Side-chain replacements in an antibody Fv against a Knr4/Smi1-like protein

The target was a Knr4/Smi1-like domain-containing protein from Bacillales: MSRVTWLFTDGAIDEQVIIAVENSFGVRFPDDYRECIKKNNGGYPEPNIYDINDDEGGAVFDCLLSFTSKDANIEVVYELTSLPEGIIPFARDPFGGLICFNYCDTKDSPSVVFYDQESVNEDKVKLICESFSELIERLYSD

The starting Fv, with its heavy (HC) and light (LC) chains each numbered sequentially: VH: QVQLVQSGAEVKKPGASVKVSCKAFGYISKVGVLHWVRQAPGQGLEWVGWINEDLGFTNYAQKFQGRVTMTRDTSISTAYMELSRLRSDDTAVYYCARLNNSKNALDIWGQGTMVTVSS VL: DIQMTQSPSSVSASVGDRVTIACRASESILSVLNWYQQRPGKAPQLLIYAASELASGVPSRFSGSGSGTDFTLTINSLQPEDFATYYCQQAYSPHNTFGGGTKLEIK

Structure prediction before any mutation:
Amino acid sequence: MSRVTWLFTDGAIDEQVIIAVENSFGVRFPDDYRECIKKNNGGYPEPNIYDINDDEGGAVFDCLLSFTSKDANIEVVYELTSLPEGIIPFARDPFGGLICFNYCDTKDSPSVVFYDQESVNEDKVKLICESFSELIERLYSD
Amino acid sequence: QVQLVQSGAEVKKPGASVKVSCKAFGYISKVGVLHWVRQAPGQGLEWVGWINEDLGFTNYAQKFQGRVTMTRDTSISTAYMELSRLRSDDTAVYYCARLNNSKNALDIWGQGTMVTVSS
Amino acid sequence: DIQMTQSPSSVSASVGDRVTIACRASESILSVLNWYQQRPGKAPQLLIYAASELASGVPSRFSGSGSGTDFTLTINSLQPEDFATYYCQQAYSPHNTFGGGTKLEIK
Repeated sequence: MSRVTWLFTDGAIDEQVIIAVENSFGVRFPDDYRECIKKNNGGYPEPNIYDINDDEGGAVFDCLLSFTSKDANIEVVYELTSLPEGIIPFARDPFGGLICFNYCDTKDSPSVVFYDQESVNEDKVKLICESFSELIERLYSD
Repeated sequence: QVQLVQSGAEVKKPGASVKVSCKAFGYISKVGVLHWVRQAPGQGLEWVGWINEDLGFTNYAQKFQGRVTMTRDTSISTAYMELSRLRSDDTAVYYCARLNNSKNALDIWGQGTMVTVSS
Repeated sequence: DIQMTQSPSSVSASVGDRVTIACRASESILSVLNWYQQRPGKAPQLLIYAASELASGVPSRFSGSGSGTDFTLTINSLQPEDFATYYCQQAYSPHNTFGGGTKLEIK
């Protein structure tokens, strides 16, 4: 059973902060993510390695995007990134990739995808798994 | 410095449709939603719905479900609200208003569009 | 939907008076409540957000309080320009709702 420690967090946030961010995007974040971000806003997981798919392993989950940081928060990252429609980032890697919720076919049960800013065409968005909790359970150490 | 400018007044017959526009001037964050709120003469504010202009997601008040459609054209910074099967009690001023993300509140309002439905 | 009930529906007061307007939600909305001022013939303007935070440029004679289901807007030392209708609005639910409004008349 994978256990994750969240380091260097920006501190706990109230549910009102989460509601405000959800209202800004016009979405409902999944409950598992909401409970995590409430306690671990902007945190860095340990362990932090995951496989995107069978061909792309050893990716790094750097940190959750913060709801409160002034510089690289979830809204700023969304604003500054040319993301496909329905794709909302919630975490980053150290190389410019983003871990995102995919809302294209749903308002309340998004899958988890990797957005590769350096890829061309359809290769930019890659399915990782079906939920935030599934991704967190897949994190491992090198 | 952001302004919302709405289309002009409309007079419609019962059963027709109306499409109100709301154009934004100034910088608009792509994160955020635009609300539509109406006010019948001498009455209070009534929430119609909202649209996320970037993602295209919408949410409508139950009363308007099936009769309202909110859309946008991001190339000209304009949102639209279309209300179909108009009836006399749809006579109202229709406002667009933008959510301020940090306040979670509607801080920028259009001037309103009077829609009159009469025989 | 969350119902928002304002009281009173109207109030008449003199310049310098203290006025309190109540807003009640049908279920807890935490502190996710906004107040708007609407002068005759004008669009509404944001007055207070998050139950108690003054919007930019709003005079300090305005204050908001409350959480959960019961909220109040208070105007201390009423001024002539405060003649308006005041609306509360919950933004807790994706289906927003407004209170019925309180018309403030100044003599």

All structures and binding changes here were computed predictions, not laboratory measurements.

The first variant made HC V33T in CDR-H1, where valine only grazed target N23, S24, F25 and G26. Per the model, the replacement probably enhanced recognition of the target. Threonine hydrogen-bonded to the target N23 backbone, and HC N52 gained contacts with target S24 and F25. A hydroxyl on a valine-sized side chain seemed to suit this exposed backbone, and HC V33T was carried forward.

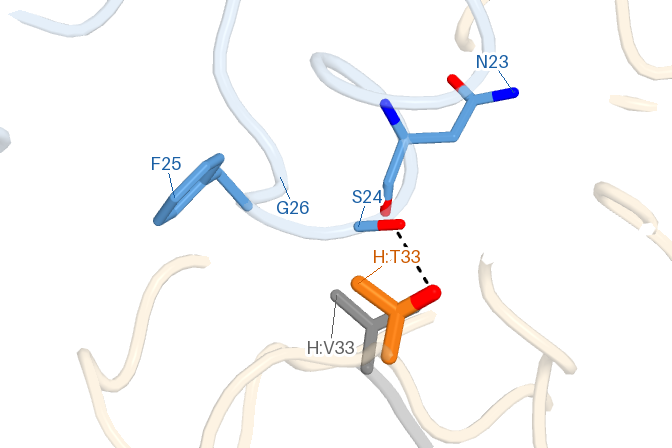
HC V33T beside target N23 to G26, with the old side chain gray, the new one orange and target residues blue. The close-ups each come from a single predicted structure, whose polar contacts are dashed; the description keeps to bonds found in a majority of the models.

HC G32S came paired with HC D54Y in CDR-H2. The glycine shared a backbone hydrogen bond with target S24, and the aspartate bonded to target Y78. Carrying both, the modelled complex appeared about as stable as the best design so far, and neither was kept. Serine preserved the backbone bond, while tyrosine lost the bond to target Y78 and only brushed E85, suggesting that the aspartate's bond was dispensable.

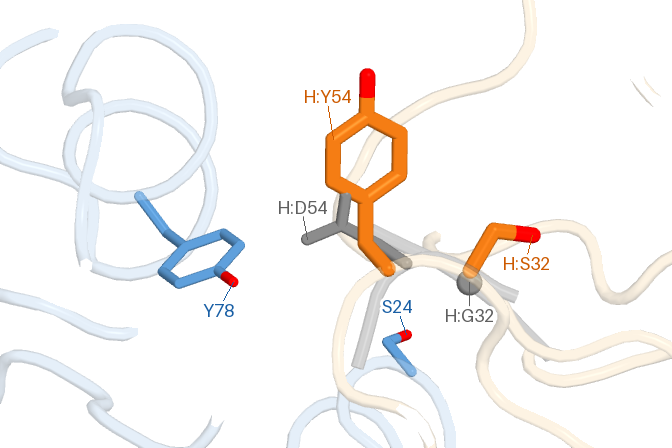
HC G32S and D54Y with target S24 and Y78.

Another variant combined HC V31I and N52H. The CDR-H1 valine lay against target S24, F25, E75 and Y78, and the CDR-H2 asparagine bonded to the backbone of target S24 and F25. According to the structural model, binding was essentially unaffected. Isoleucine, branched like valine, kept the same neighbors, and histidine still bonded to target S24 and rested on F25, which may explain the tolerance.

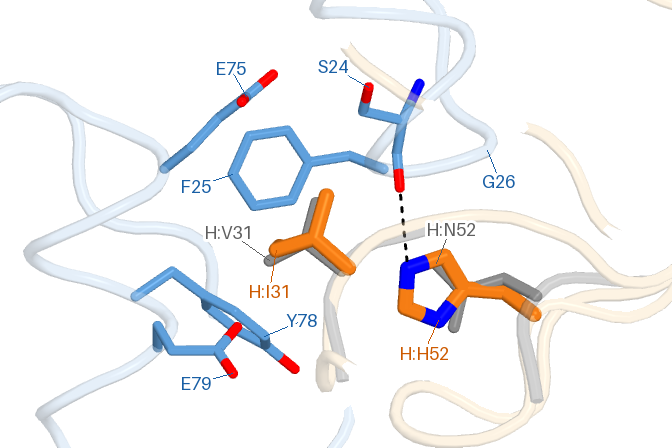
HC V31I and N52H among target S24, F25, E75 and Y78.

HC S29K replaced a CDR-H1 serine that hydrogen-bonded to target E79. With this change, the Fv was predicted to bind about equally well. Despite its opposite charge, lysine hardly met the glutamate. A new bond from HC N101 to target E75 may have offset the loss.

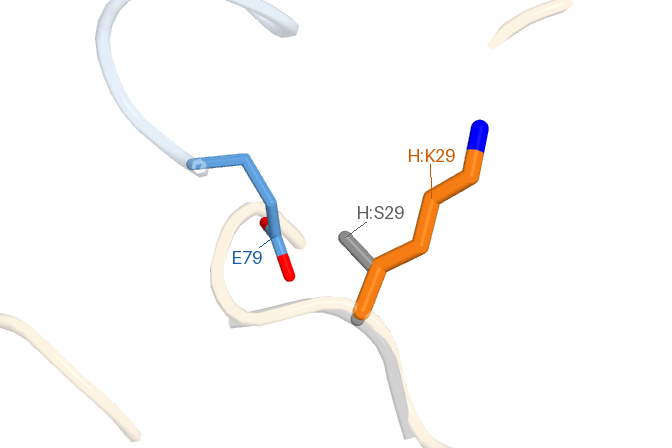
HC S29K beside target E79.

In CDR-H3, HC L99F changed a leucine that rested against target N23. Judged against the best design so far, the variant's predicted hold was far looser. The model could not place it reliably, so crowding by the rigid aromatic ring was only a plausible guess.

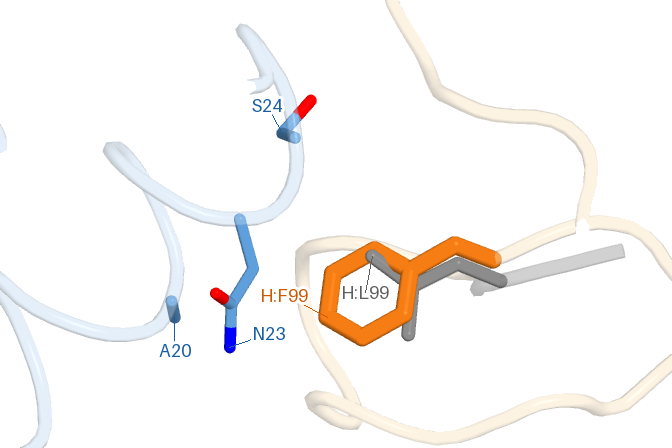
HC L99F near target A20, N23 and S24.

HC V31N and L55K altered the valine beside target F25 and Y78, along with a CDR-H2 leucine touching target Y78 and I88. The computed verdict was greatly reduced binding. No dependable structure emerged. Polar groups were probably costly to bury in this largely hydrophobic patch, though neither replacement could be blamed separately.

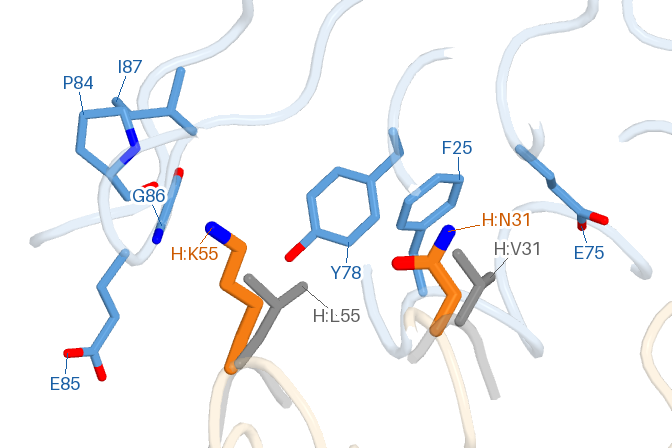
HC V31N and L55K, overlaid on the earlier design's pose, near target F25, E75, Y78 and P84 to I87.

HC L55Y changed only that leucine, the neighbor of target Y78 and I88. Per the model, it probably impaired recognition severely. The binding arrangement was uncertain, but a site that accommodated leucine may have lacked room for a long, flat ring.

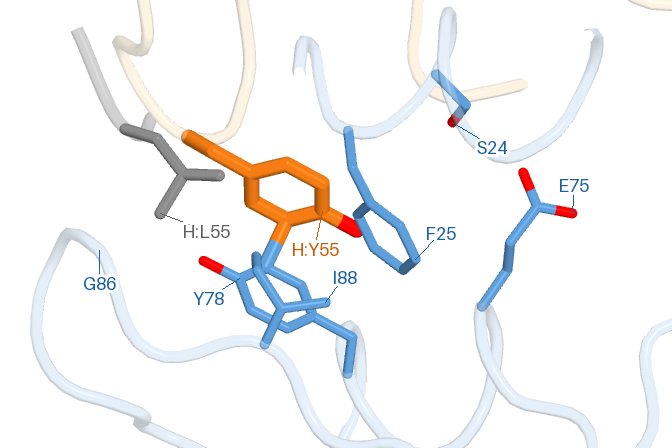
HC L55Y with target F25, Y78, G86 and I88.

HC G32A and T33S changed adjacent residues that bonded to the backbone of target S24 and N23, respectively. With the pair, the predicted complex appeared far less stable than the best design so far. Its contacts could not be trusted. Adding a methyl at HC 32, removing one at HC 33, or both may have disturbed the loop's fit.

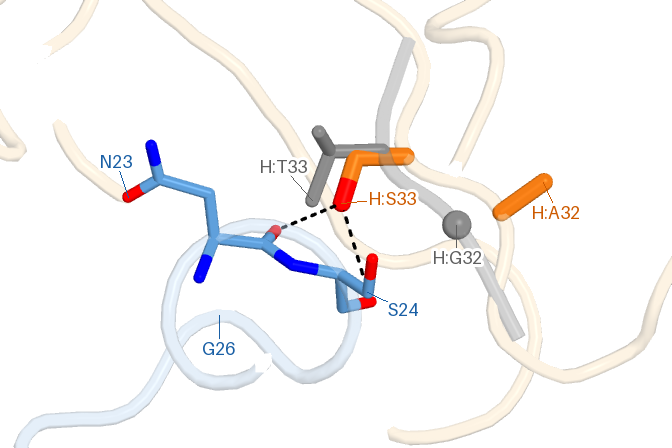
HC G32A and T33S beside target N23, S24 and G26.

HC V31L and D54L replaced two partners of target Y78, the valine lying against it and the aspartate bonded to it. According to the structural model, binding decreased sharply, and no clear pose remained. Since an earlier variant had tolerated losing the aspartate, leucine's different branching at HC 31 was a suspect, although this pair could not establish that.

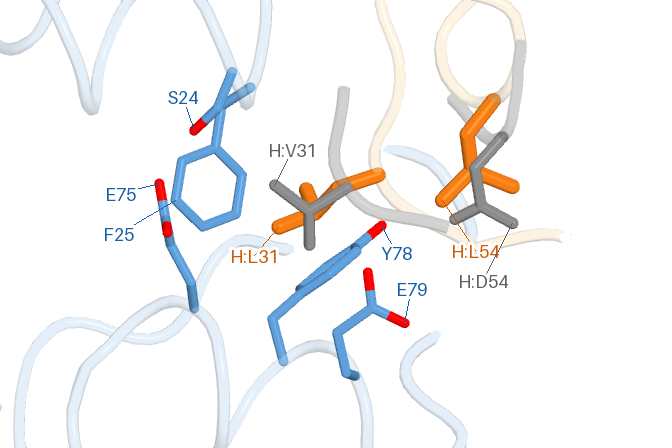
HC V31L and D54L among target S24, F25, E75, Y78 and E79.

HC S29G and G32L exchanged the serine bonded to target E79 and the glycine bonded to target S24. With both made, the Fv was expected to bind much worse. The model settled on no reliable complex. Bulk at HC 32 might have hindered a close approach, or glycine at HC 29 might have loosened the loop.

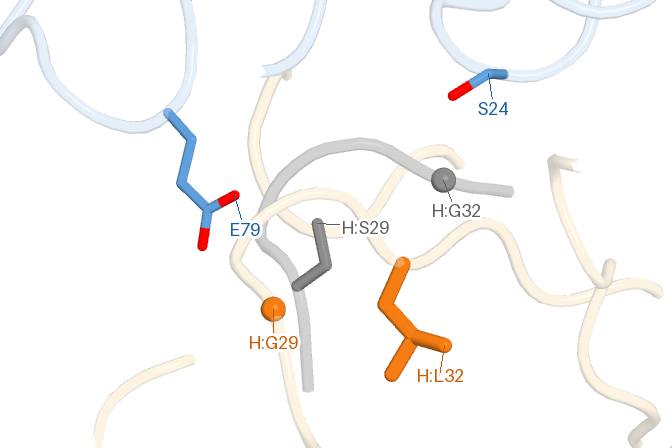
HC S29G and G32L with target S24 and E79.

HC N101D replaced a CDR-H3 asparagine that touched and hydrogen-bonded to target S24. Compared with the best design so far, its modelled hold was looser. Aspartate sat against target E75, making repulsion between negative charges the likely cause. HC V31 and N52 also lost their packing against target F25.

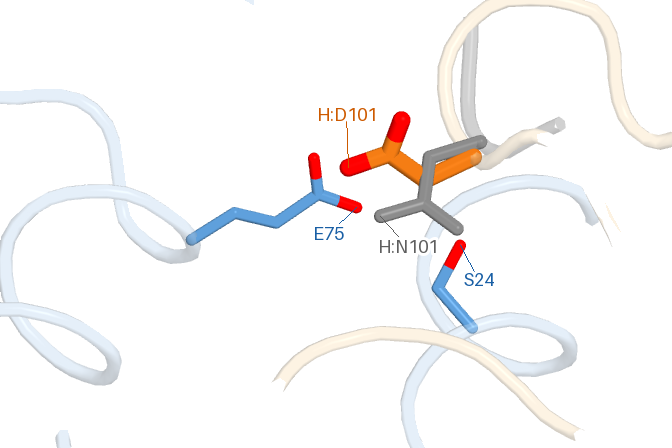
HC N101D near target S24 and E75.

HC N101P changed the same partner of target S24, alongside LC S93D at a CDR-L3 position with no consistent target contact. The model's verdict was roughly unchanged binding. Proline only skimmed target S24 and E75, and the LC aspartate found no stable partner. This suggested that the acid at HC 101 had cost more than the missing hydrogen bond.

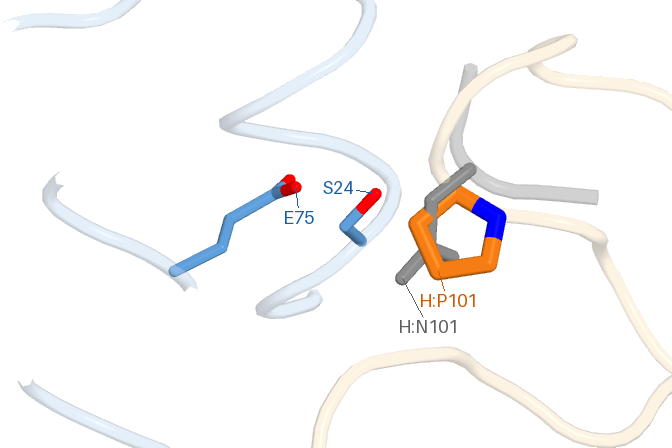
HC N101P near target S24 and E75.

HC N101P was then combined with HC V31P, replacing the asparagine on target S24 and the valine among target S24, F25, E75 and Y78. Per the model, the pair probably impaired recognition. HC P31 kept the valine's neighbors, but HC S29 and K30 lost hydrogen bonds at target Y78 and E79. As HC N101P had been tolerated before, proline probably distorted CDR-H1.

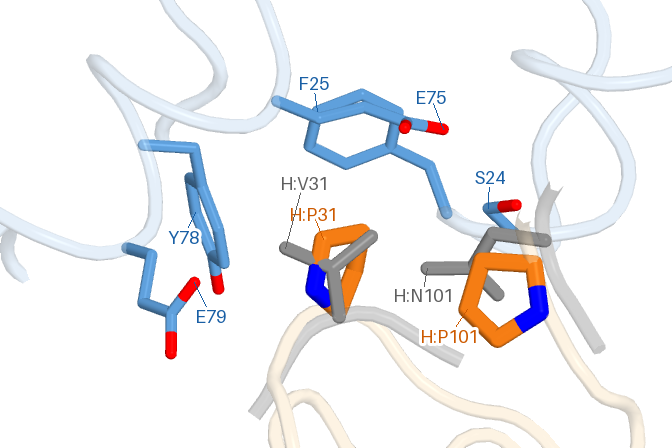
HC V31P and N101P with target S24, F25, E75, Y78 and E79.

HC N104G removed a CDR-H3 side chain that lay against target A20 and hydrogen-bonded to target N23. Carrying it, the computed complex appeared much less stable than the best design so far. No trustworthy pose was available, but glycine could supply neither side-chain contact and may also have made the loop too flexible.

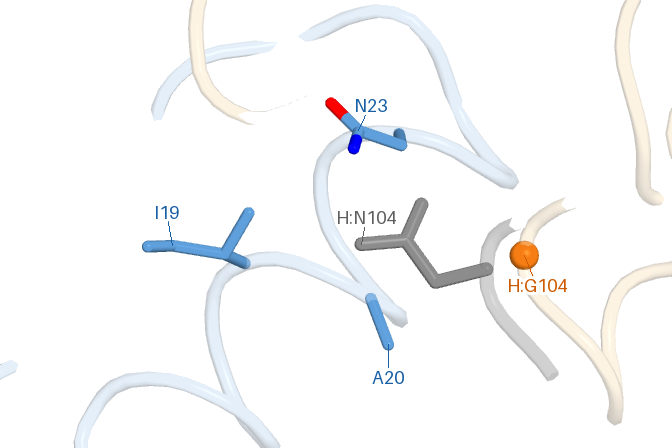
HC N104G beside target I19, A20 and N23.

HC G32H replaced the glycine whose backbone bonded to that of target S24. According to the structural model, it decreased binding. That bond survived, while HC K30 traded a bond to the target Y78 backbone for one to E79. The tolerated variant with HC G32S showed the same trade, so the contacts did not explain the decline.

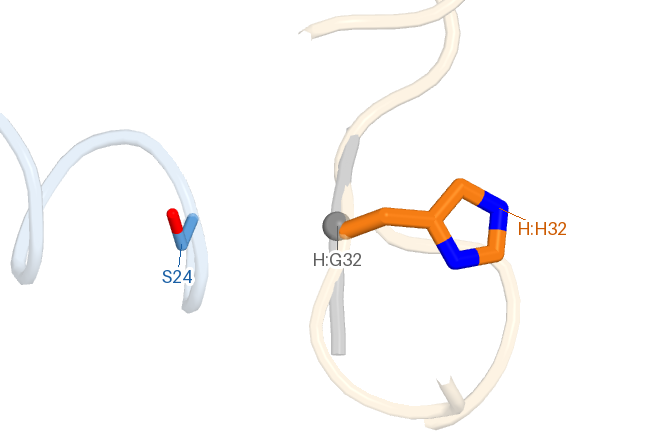
HC G32H beside target S24.

HC N52Q was paired with LC A91N in CDR-L3. The old HC asparagine bonded to the backbone of target S24 and F25, while the LC alanine's backbone bonded to target N23. With both replacements, the Fv was predicted to bind better, and this became the best design so far. Glutamine kept the bond to target S24 and the packing against F25, and LC N91 kept its backbone bond. The bond to target F25 disappeared, as did that from HC T33 to target N23. These contacts left the gain unexplained, and neither replacement could take sole credit.

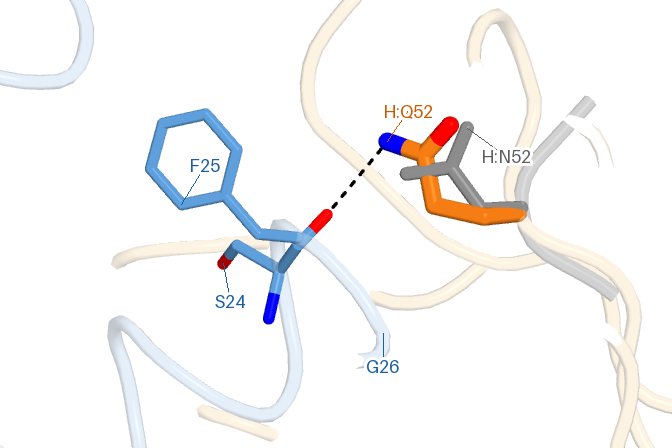
HC N52Q with target S24, F25 and G26.

On that design, LC N91D changed the new asparagine, whose backbone bonded to target N23. Judged against the best design so far, the variant's predicted hold was far looser, and it was set aside. Its placement was unreliable. Because aspartate is nearly the same size as asparagine, the likely problem was negative charge near an acidic target, or loss of the amide's hydrogen-bond donor.

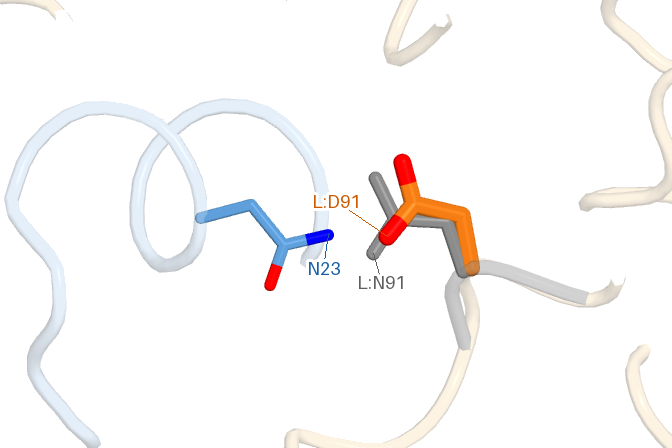
LC N91D, overlaid on the earlier design's pose, beside target N23.

The best design overall carried HC V33T, HC N52Q and LC A91N, and was predicted to bind far better than the start: VH: QVQLVQSGAEVKKPGASVKVSCKAFGYISKVGTLHWVRQAPGQGLEWVGWIQEDLGFTNYAQKFQGRVTMTRDTSISTAYMELSRLRSDDTAVYYCARLNNSKNALDIWGQGTMVTVSS VL: DIQMTQSPSSVSASVGDRVTIACRASESILSVLNWYQQRPGKAPQLLIYAASELASGVPSRFSGSGSGTDFTLTINSLQPEDFATYYCQQNYSPHNTFGGGTKLEIK

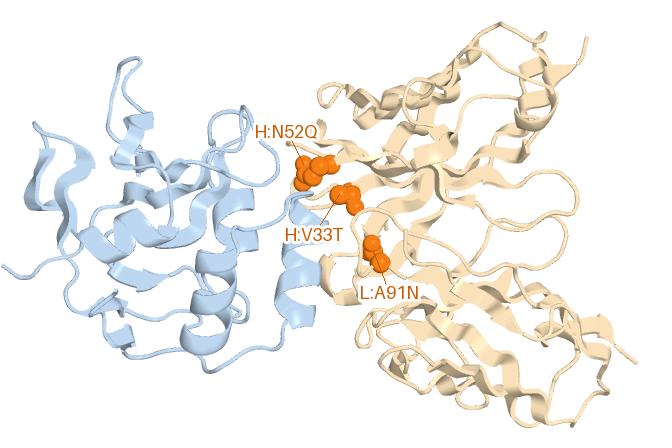
The final complex, with the target pale blue, the Fv pale orange and side chains that differ from the start as orange spheres.

The predictions favored compact hydrophobic side chains around target F25 and Y78: valine, or perhaps isoleucine, at HC 31 and leucine at HC 55. Along target N23 to F25, they favored leucine at HC 99, glycine at HC 32, and neutral polar residues, namely threonine at HC 33, asparagine at HC 104, and glutamine at HC 52 together with asparagine at LC 91. HC Y27, K30, W50, F57 and R72 also contacted the target but were never varied, while HC 29, 54 and 101 each tolerated losing a hydrogen bond.

The predictions disfavored the aromatic rings tried at HC 55 and 99, aspartate at HC 101 or LC 91, histidine at HC 32 and glycine at HC 104. With less certainty, because they came in pairs, they also argued against asparagine, leucine or proline at HC 31 and alanine or leucine at HC 32.